Student: What surface does this nanobody cover on its target, a prophage protein?

The target sequence: MTEANLQRNNYEGLCLAPDSFANNIHDLLCAVVVLQMSDNDAIKRTGDEVLEFARCYAEAAAEKELSS

The starting binder: QVQLQESGGGLVAAGGSLRLSCAASGNTFSIIYTGWYRQAPGKERELVASIIYDGRTGYADSVKGRFTISRDNAKNTVYLAMASLKPEDTAVYYCAALALGPGGLRPSSADDLFYWGQGTQVTVSS

Tutor: A mostly helical face, where the target's hydrophobic Leu28, Leu35 and Phe53 lie alongside polar Thr46 and acidic Glu49. Numbering is sequential along each chain, not an antibody scheme. All structures and outcomes here are computed predictions, with nothing measured experimentally.

Student: What comes of Tyr33Phe in CDR1 together with Gly58Asn in CDR2?

Tutor: The design scores above the start and becomes the parent, the one further edits build on. Without the hydroxyl, position 33 loses its hydrogen bond to target Thr46, but the ring still lies against it and now meets target Glu49. Asn58 also reaches Glu49, where glycine had no lasting contact. Either edit could be responsible.

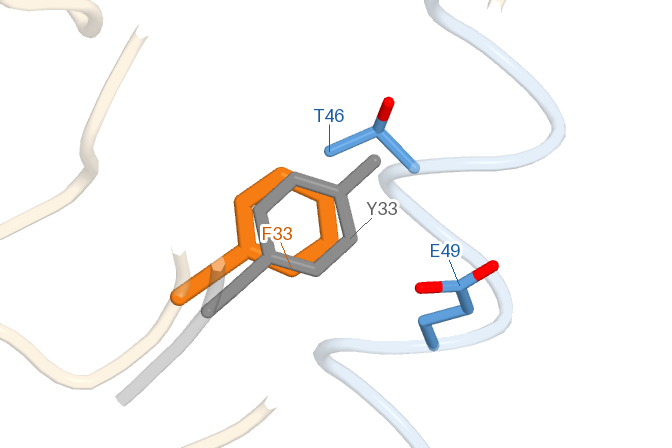
Tyr33Phe near target Thr46 and Glu49, with the old side chain gray, the new one orange and target residues blue. The close-ups each come from a single predicted structure, whose polar contacts are dashed; some don't hold up in repeat predictions, and the text doesn't count them.

Student: And Ile32Leu, in CDR1?

Tutor: Predicted affinity is about unchanged, so Ile32 stays. Leucine keeps target Leu28 and Phe53 and adds Val50, while binder Ser50 loses its hydrogen bond to target Glu49. Gains and losses may cancel.

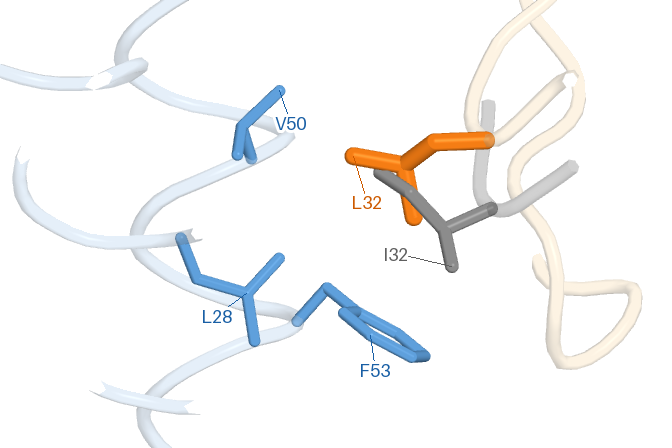
Ile32Leu beside target Leu28, Val50 and Phe53.

Student: What does Tyr53Met do in CDR2?

Tutor: It scores level with the parent, which keeps tyrosine. Methionine gives up a hydrogen bond to the backbone of target Asn10 but still touches Leu14 and Phe53, so its flexible hydrophobic chain seems a passable substitute.

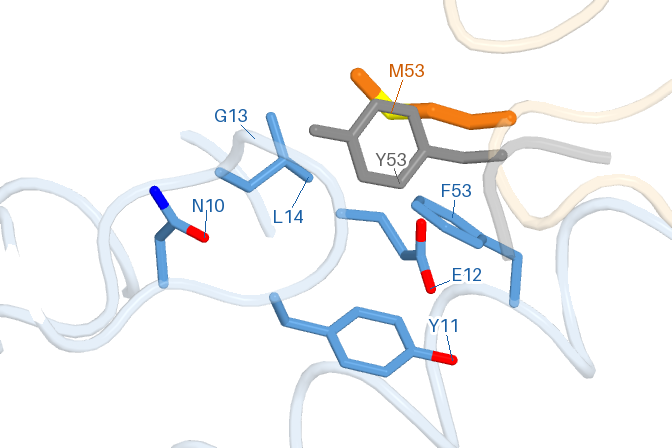
Tyr53Met with target Asn10 through Leu14 and Phe53.

Student: Suppose Ile32Met is paired with Ser109Met in CDR3?

Tutor: The pair is expected to hurt and is dropped. In the parent, Ile32 rests on target Leu28 and Phe53, and Ser109 grazes target Val34. The variant cannot be placed reliably, so contacts cannot say which methionine is the trouble.

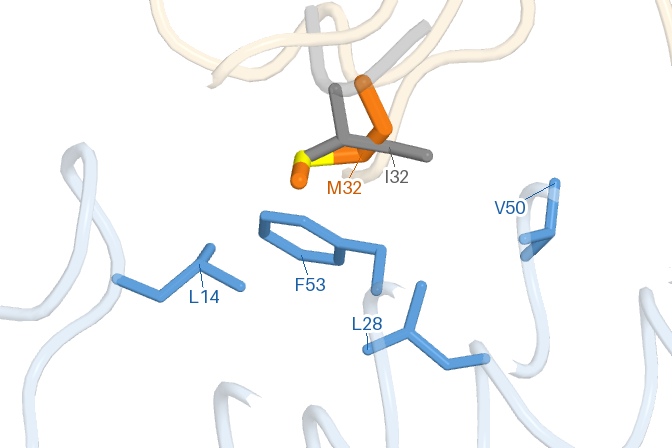
Ile32Met among target Leu14, Leu28, Val50 and Phe53.

Student: How does Asn58Lys fare?

Tutor: The modelled interaction gets weaker, and Asn58 remains. Lysine touches target Glu49 as asparagine does, but forms no salt bridge despite the opposite charge. Binder Tyr53 also loses target Asn10, which may contribute.

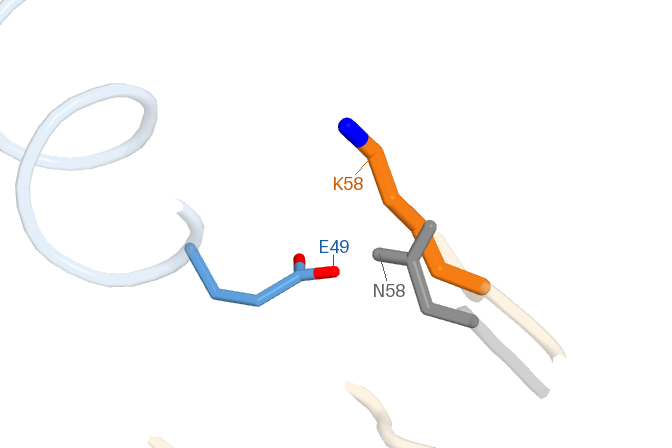
Asn58Lys next to target Glu49.

Student: What about Ile32Trp with Leu105Asn in CDR3?

Tutor: This design scores below the parent, and neither edit is kept. Its binding position is uncertain. Tryptophan might crowd target Leu28 and Phe53, or polar asparagine might poorly replace a leucine lying against target Asp27, Leu28 and Ala31.

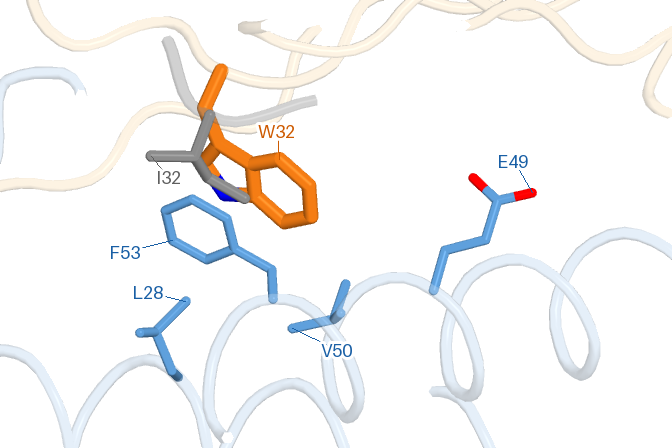
Ile32Trp with target Leu28, Glu49, Val50 and Phe53.

Student: And Ile52Leu, in CDR2?

Tutor: Predicted affinity rises sharply, making this the parent. Isoleucine only brushes target Glu49 and Phe53, whereas leucine settles against the Phe53 ring. Binder Asp54 now meets that ring too, and framework Leu47 reaches target Arg45. Moving the branch one carbon from the backbone probably gives a better fit at the same size.

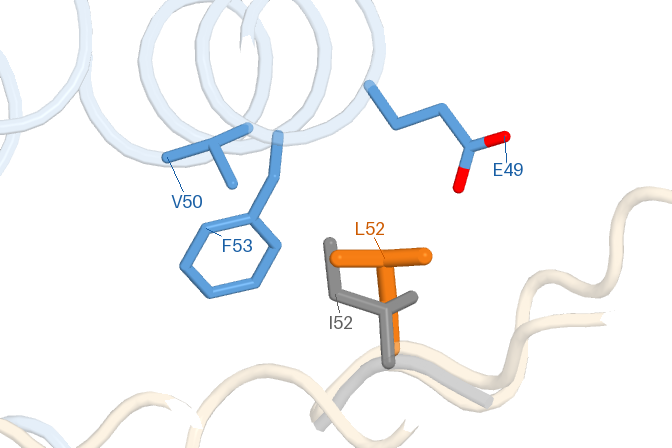
Ile52Leu beside target Glu49, Val50 and Phe53.

Student: What happens with Arg56Lys in the same loop?

Tutor: The modelled interaction gets stronger, and lysine is carried forward. Arginine skims target Glu52, Phe53 and Cys56, while lysine, also positive, skims only Glu52. These contacts don't explain the gain.

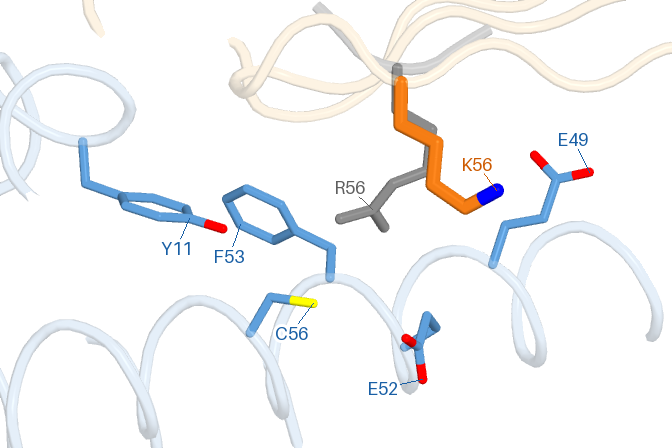
Arg56Lys near target Glu52, Phe53 and Cys56.

Student: How about Asp54Phe, also in CDR2?

Tutor: It scores far below the parent and is set aside. The ring adds contact with target Glu12 and Cys56 but cannot make aspartate's hydrogen bond to Tyr11. The bond from binder Ser50 to target Glu49 goes too, as does binder Ile32's contact with target Leu28. The added bulk may unsettle the wider interface.

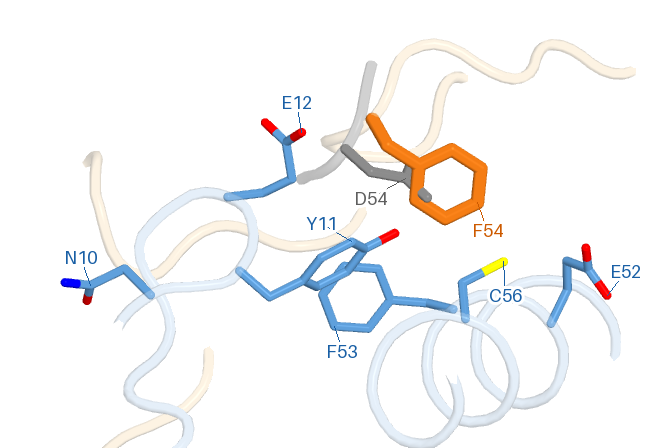
Asp54Phe with target Tyr11, Glu12, Phe53 and Cys56.

Student: What does Leu105Ile do?

Tutor: It makes little predicted difference, so Leu105 stays. Isoleucine touches target Asp27 and Ala31 more lightly than leucine does, suggesting that snug packing here is not essential.

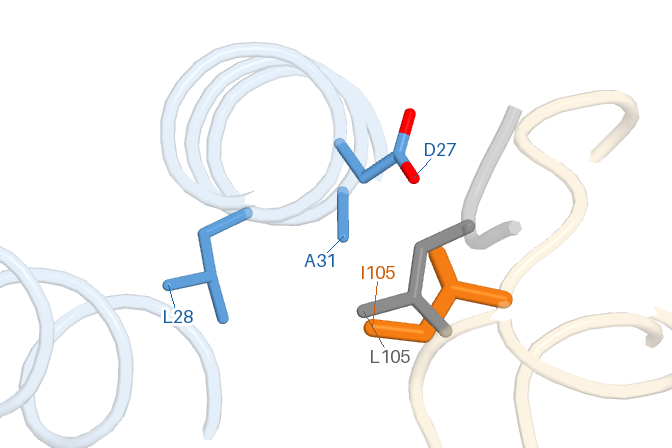
Leu105Ile beside target Asp27, Leu28 and Ala31.

Student: And Leu52Ile, restoring the starting residue?

Tutor: Predicted affinity falls steeply, and the parent keeps Leu52. Isoleucine does contact target Glu49 and Phe53, but binder Ile32 loses Phe53 and binder Tyr53 loses target Tyr11. Leucine's shape seems to help its neighbors sit well too.

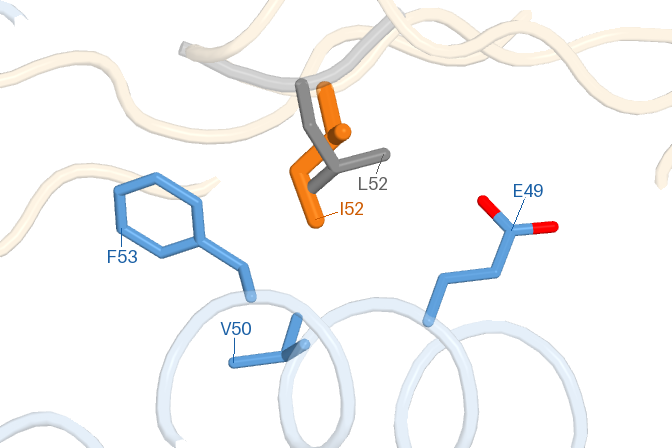
Leu52Ile near target Glu49, Val50 and Phe53.

Student: What comes of Tyr53His?

Tutor: It is expected to hurt badly, so tyrosine stays. In this parent, Tyr53 lies against target Tyr11, Gly13, Leu14 and Phe53 and hydrogen-bonds to the Gly13 backbone. Histidine keeps Phe53 but leaves the others, bonding to the target's Glu12 backbone instead. Since methionine keeps Leu14 and is tolerated in an earlier parent, hydrophobic reach may matter more than a backbone bond.

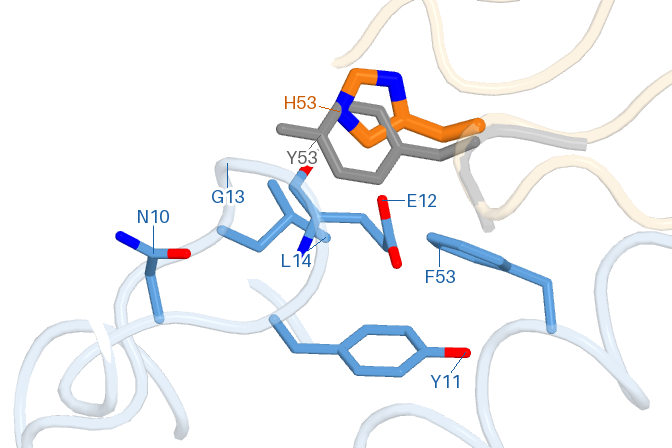
Tyr53His with target Asn10 through Leu14 and Phe53.

Student: Suppose Ser50Arg in CDR2 comes with Leu105Asn?

Tutor: The modelled interaction gets much weaker, and both are discarded. No dependable pose emerges. Arginine may be too long where serine bonds to target Glu49, and asparagine removes a hydrophobic side chain beside target Ala31, but their effects cannot be separated.

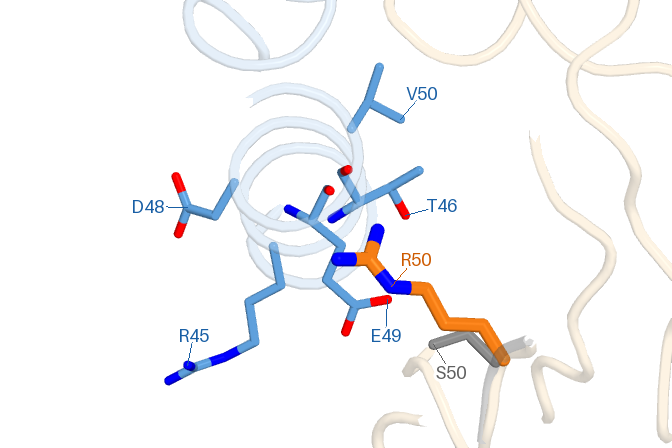
Ser50Arg, with the variant laid onto the parent's pose, near target Arg45, Thr46 and Glu49.

Student: How does Asp54Tyr fare?

Tutor: Far below the parent, which retains Asp54. The design has no trustworthy placement to read contacts from. With both aromatic replacements scoring poorly, the spot beside target Tyr11 appears to suit a small polar group.

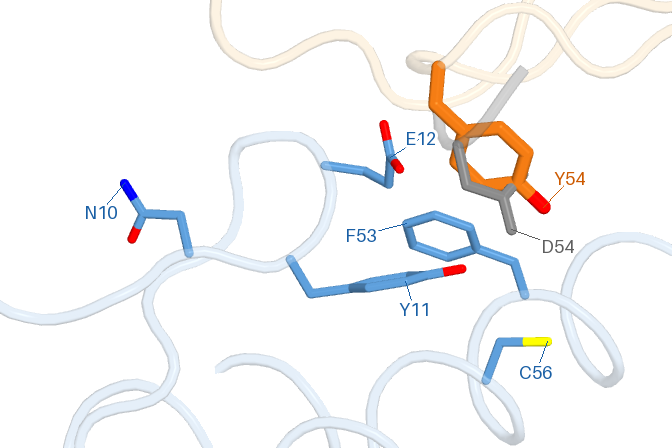
Asp54Tyr near target Tyr11, Glu12 and Phe53.

Student: What about Ala110Gly, in CDR3?

Tutor: Predicted affinity falls a long way, so alanine remains. It only grazes target Val34 and Ile43, and glycine makes no persistent contact. Elsewhere, binder Ile32 loses target Val50, and binder Leu100 loses target Leu28. Glycine's flexibility may loosen the loop.

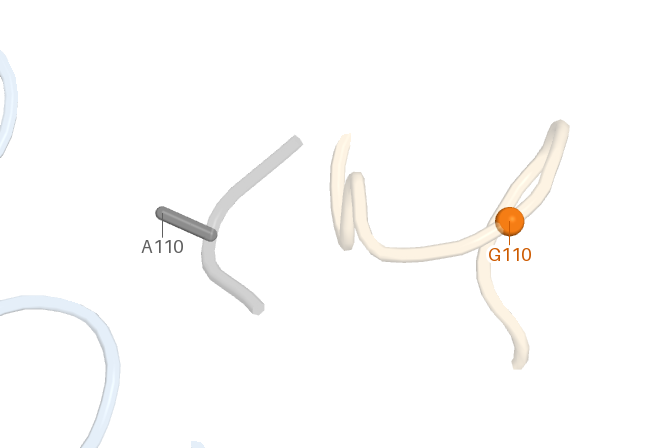
Ala110Gly, with the parent laid onto the new pose and no target residue close enough to draw.

Student: And Ser50Thr?

Tutor: It is expected to hurt greatly and is not kept. Threonine preserves the hydrogen bond to target Glu49 and presses against that residue, yet binder Ile32, Phe33 and Leu47 lose target Val50, Glu49 and Arg45, respectively. The extra methyl may wedge the surfaces apart.

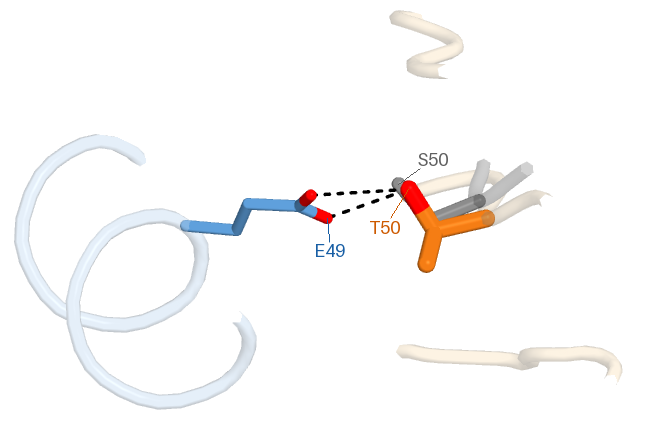
Ser50Thr next to target Glu49.

Student: Which design comes out best overall?

Tutor: The one carrying Tyr33Phe, Ile52Leu, Arg56Lys and Gly58Asn. It scores far above the start, with moderate confidence in its predicted interface.

Its sequence: QVQLQESGGGLVAAGGSLRLSCAASGNTFSIIFTGWYRQAPGKERELVASILYDGKTNYADSVKGRFTISRDNAKNTVYLAMASLKPEDTAVYYCAALALGPGGLRPSSADDLFYWGQGTQVTVSS

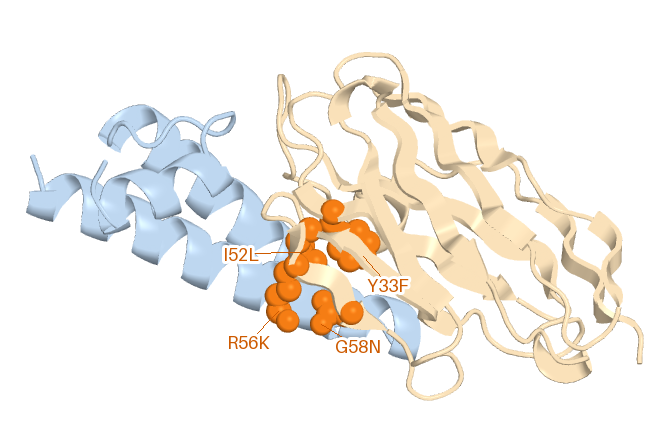
The whole final complex, with the target pale blue, the binder pale orange and side chains that differ from the start as orange spheres.

Student: So what does this target want from a binder?

Tutor: The predictions favor well-fitted hydrophobic side chains around target Phe53: isoleucine or leucine at binder position 32, leucine at 52, and tyrosine or perhaps methionine at 53. They favor small polar partners nearby, with binder Ser50 and Asn58 facing target Glu49 and binder Asp54 facing target Tyr11. Lysine is preferred at 56, while Phe33 is supported only together with Asn58.

In CDR3, Leu100, Leu105, Leu113 and Phe114 cover the target's helices, though of these only Leu105 is varied. The predictions argue against aromatic bulk at binder position 54, enlarging Ser50, isoleucine at 52, histidine at 53, lysine at 58 and glycine at 110.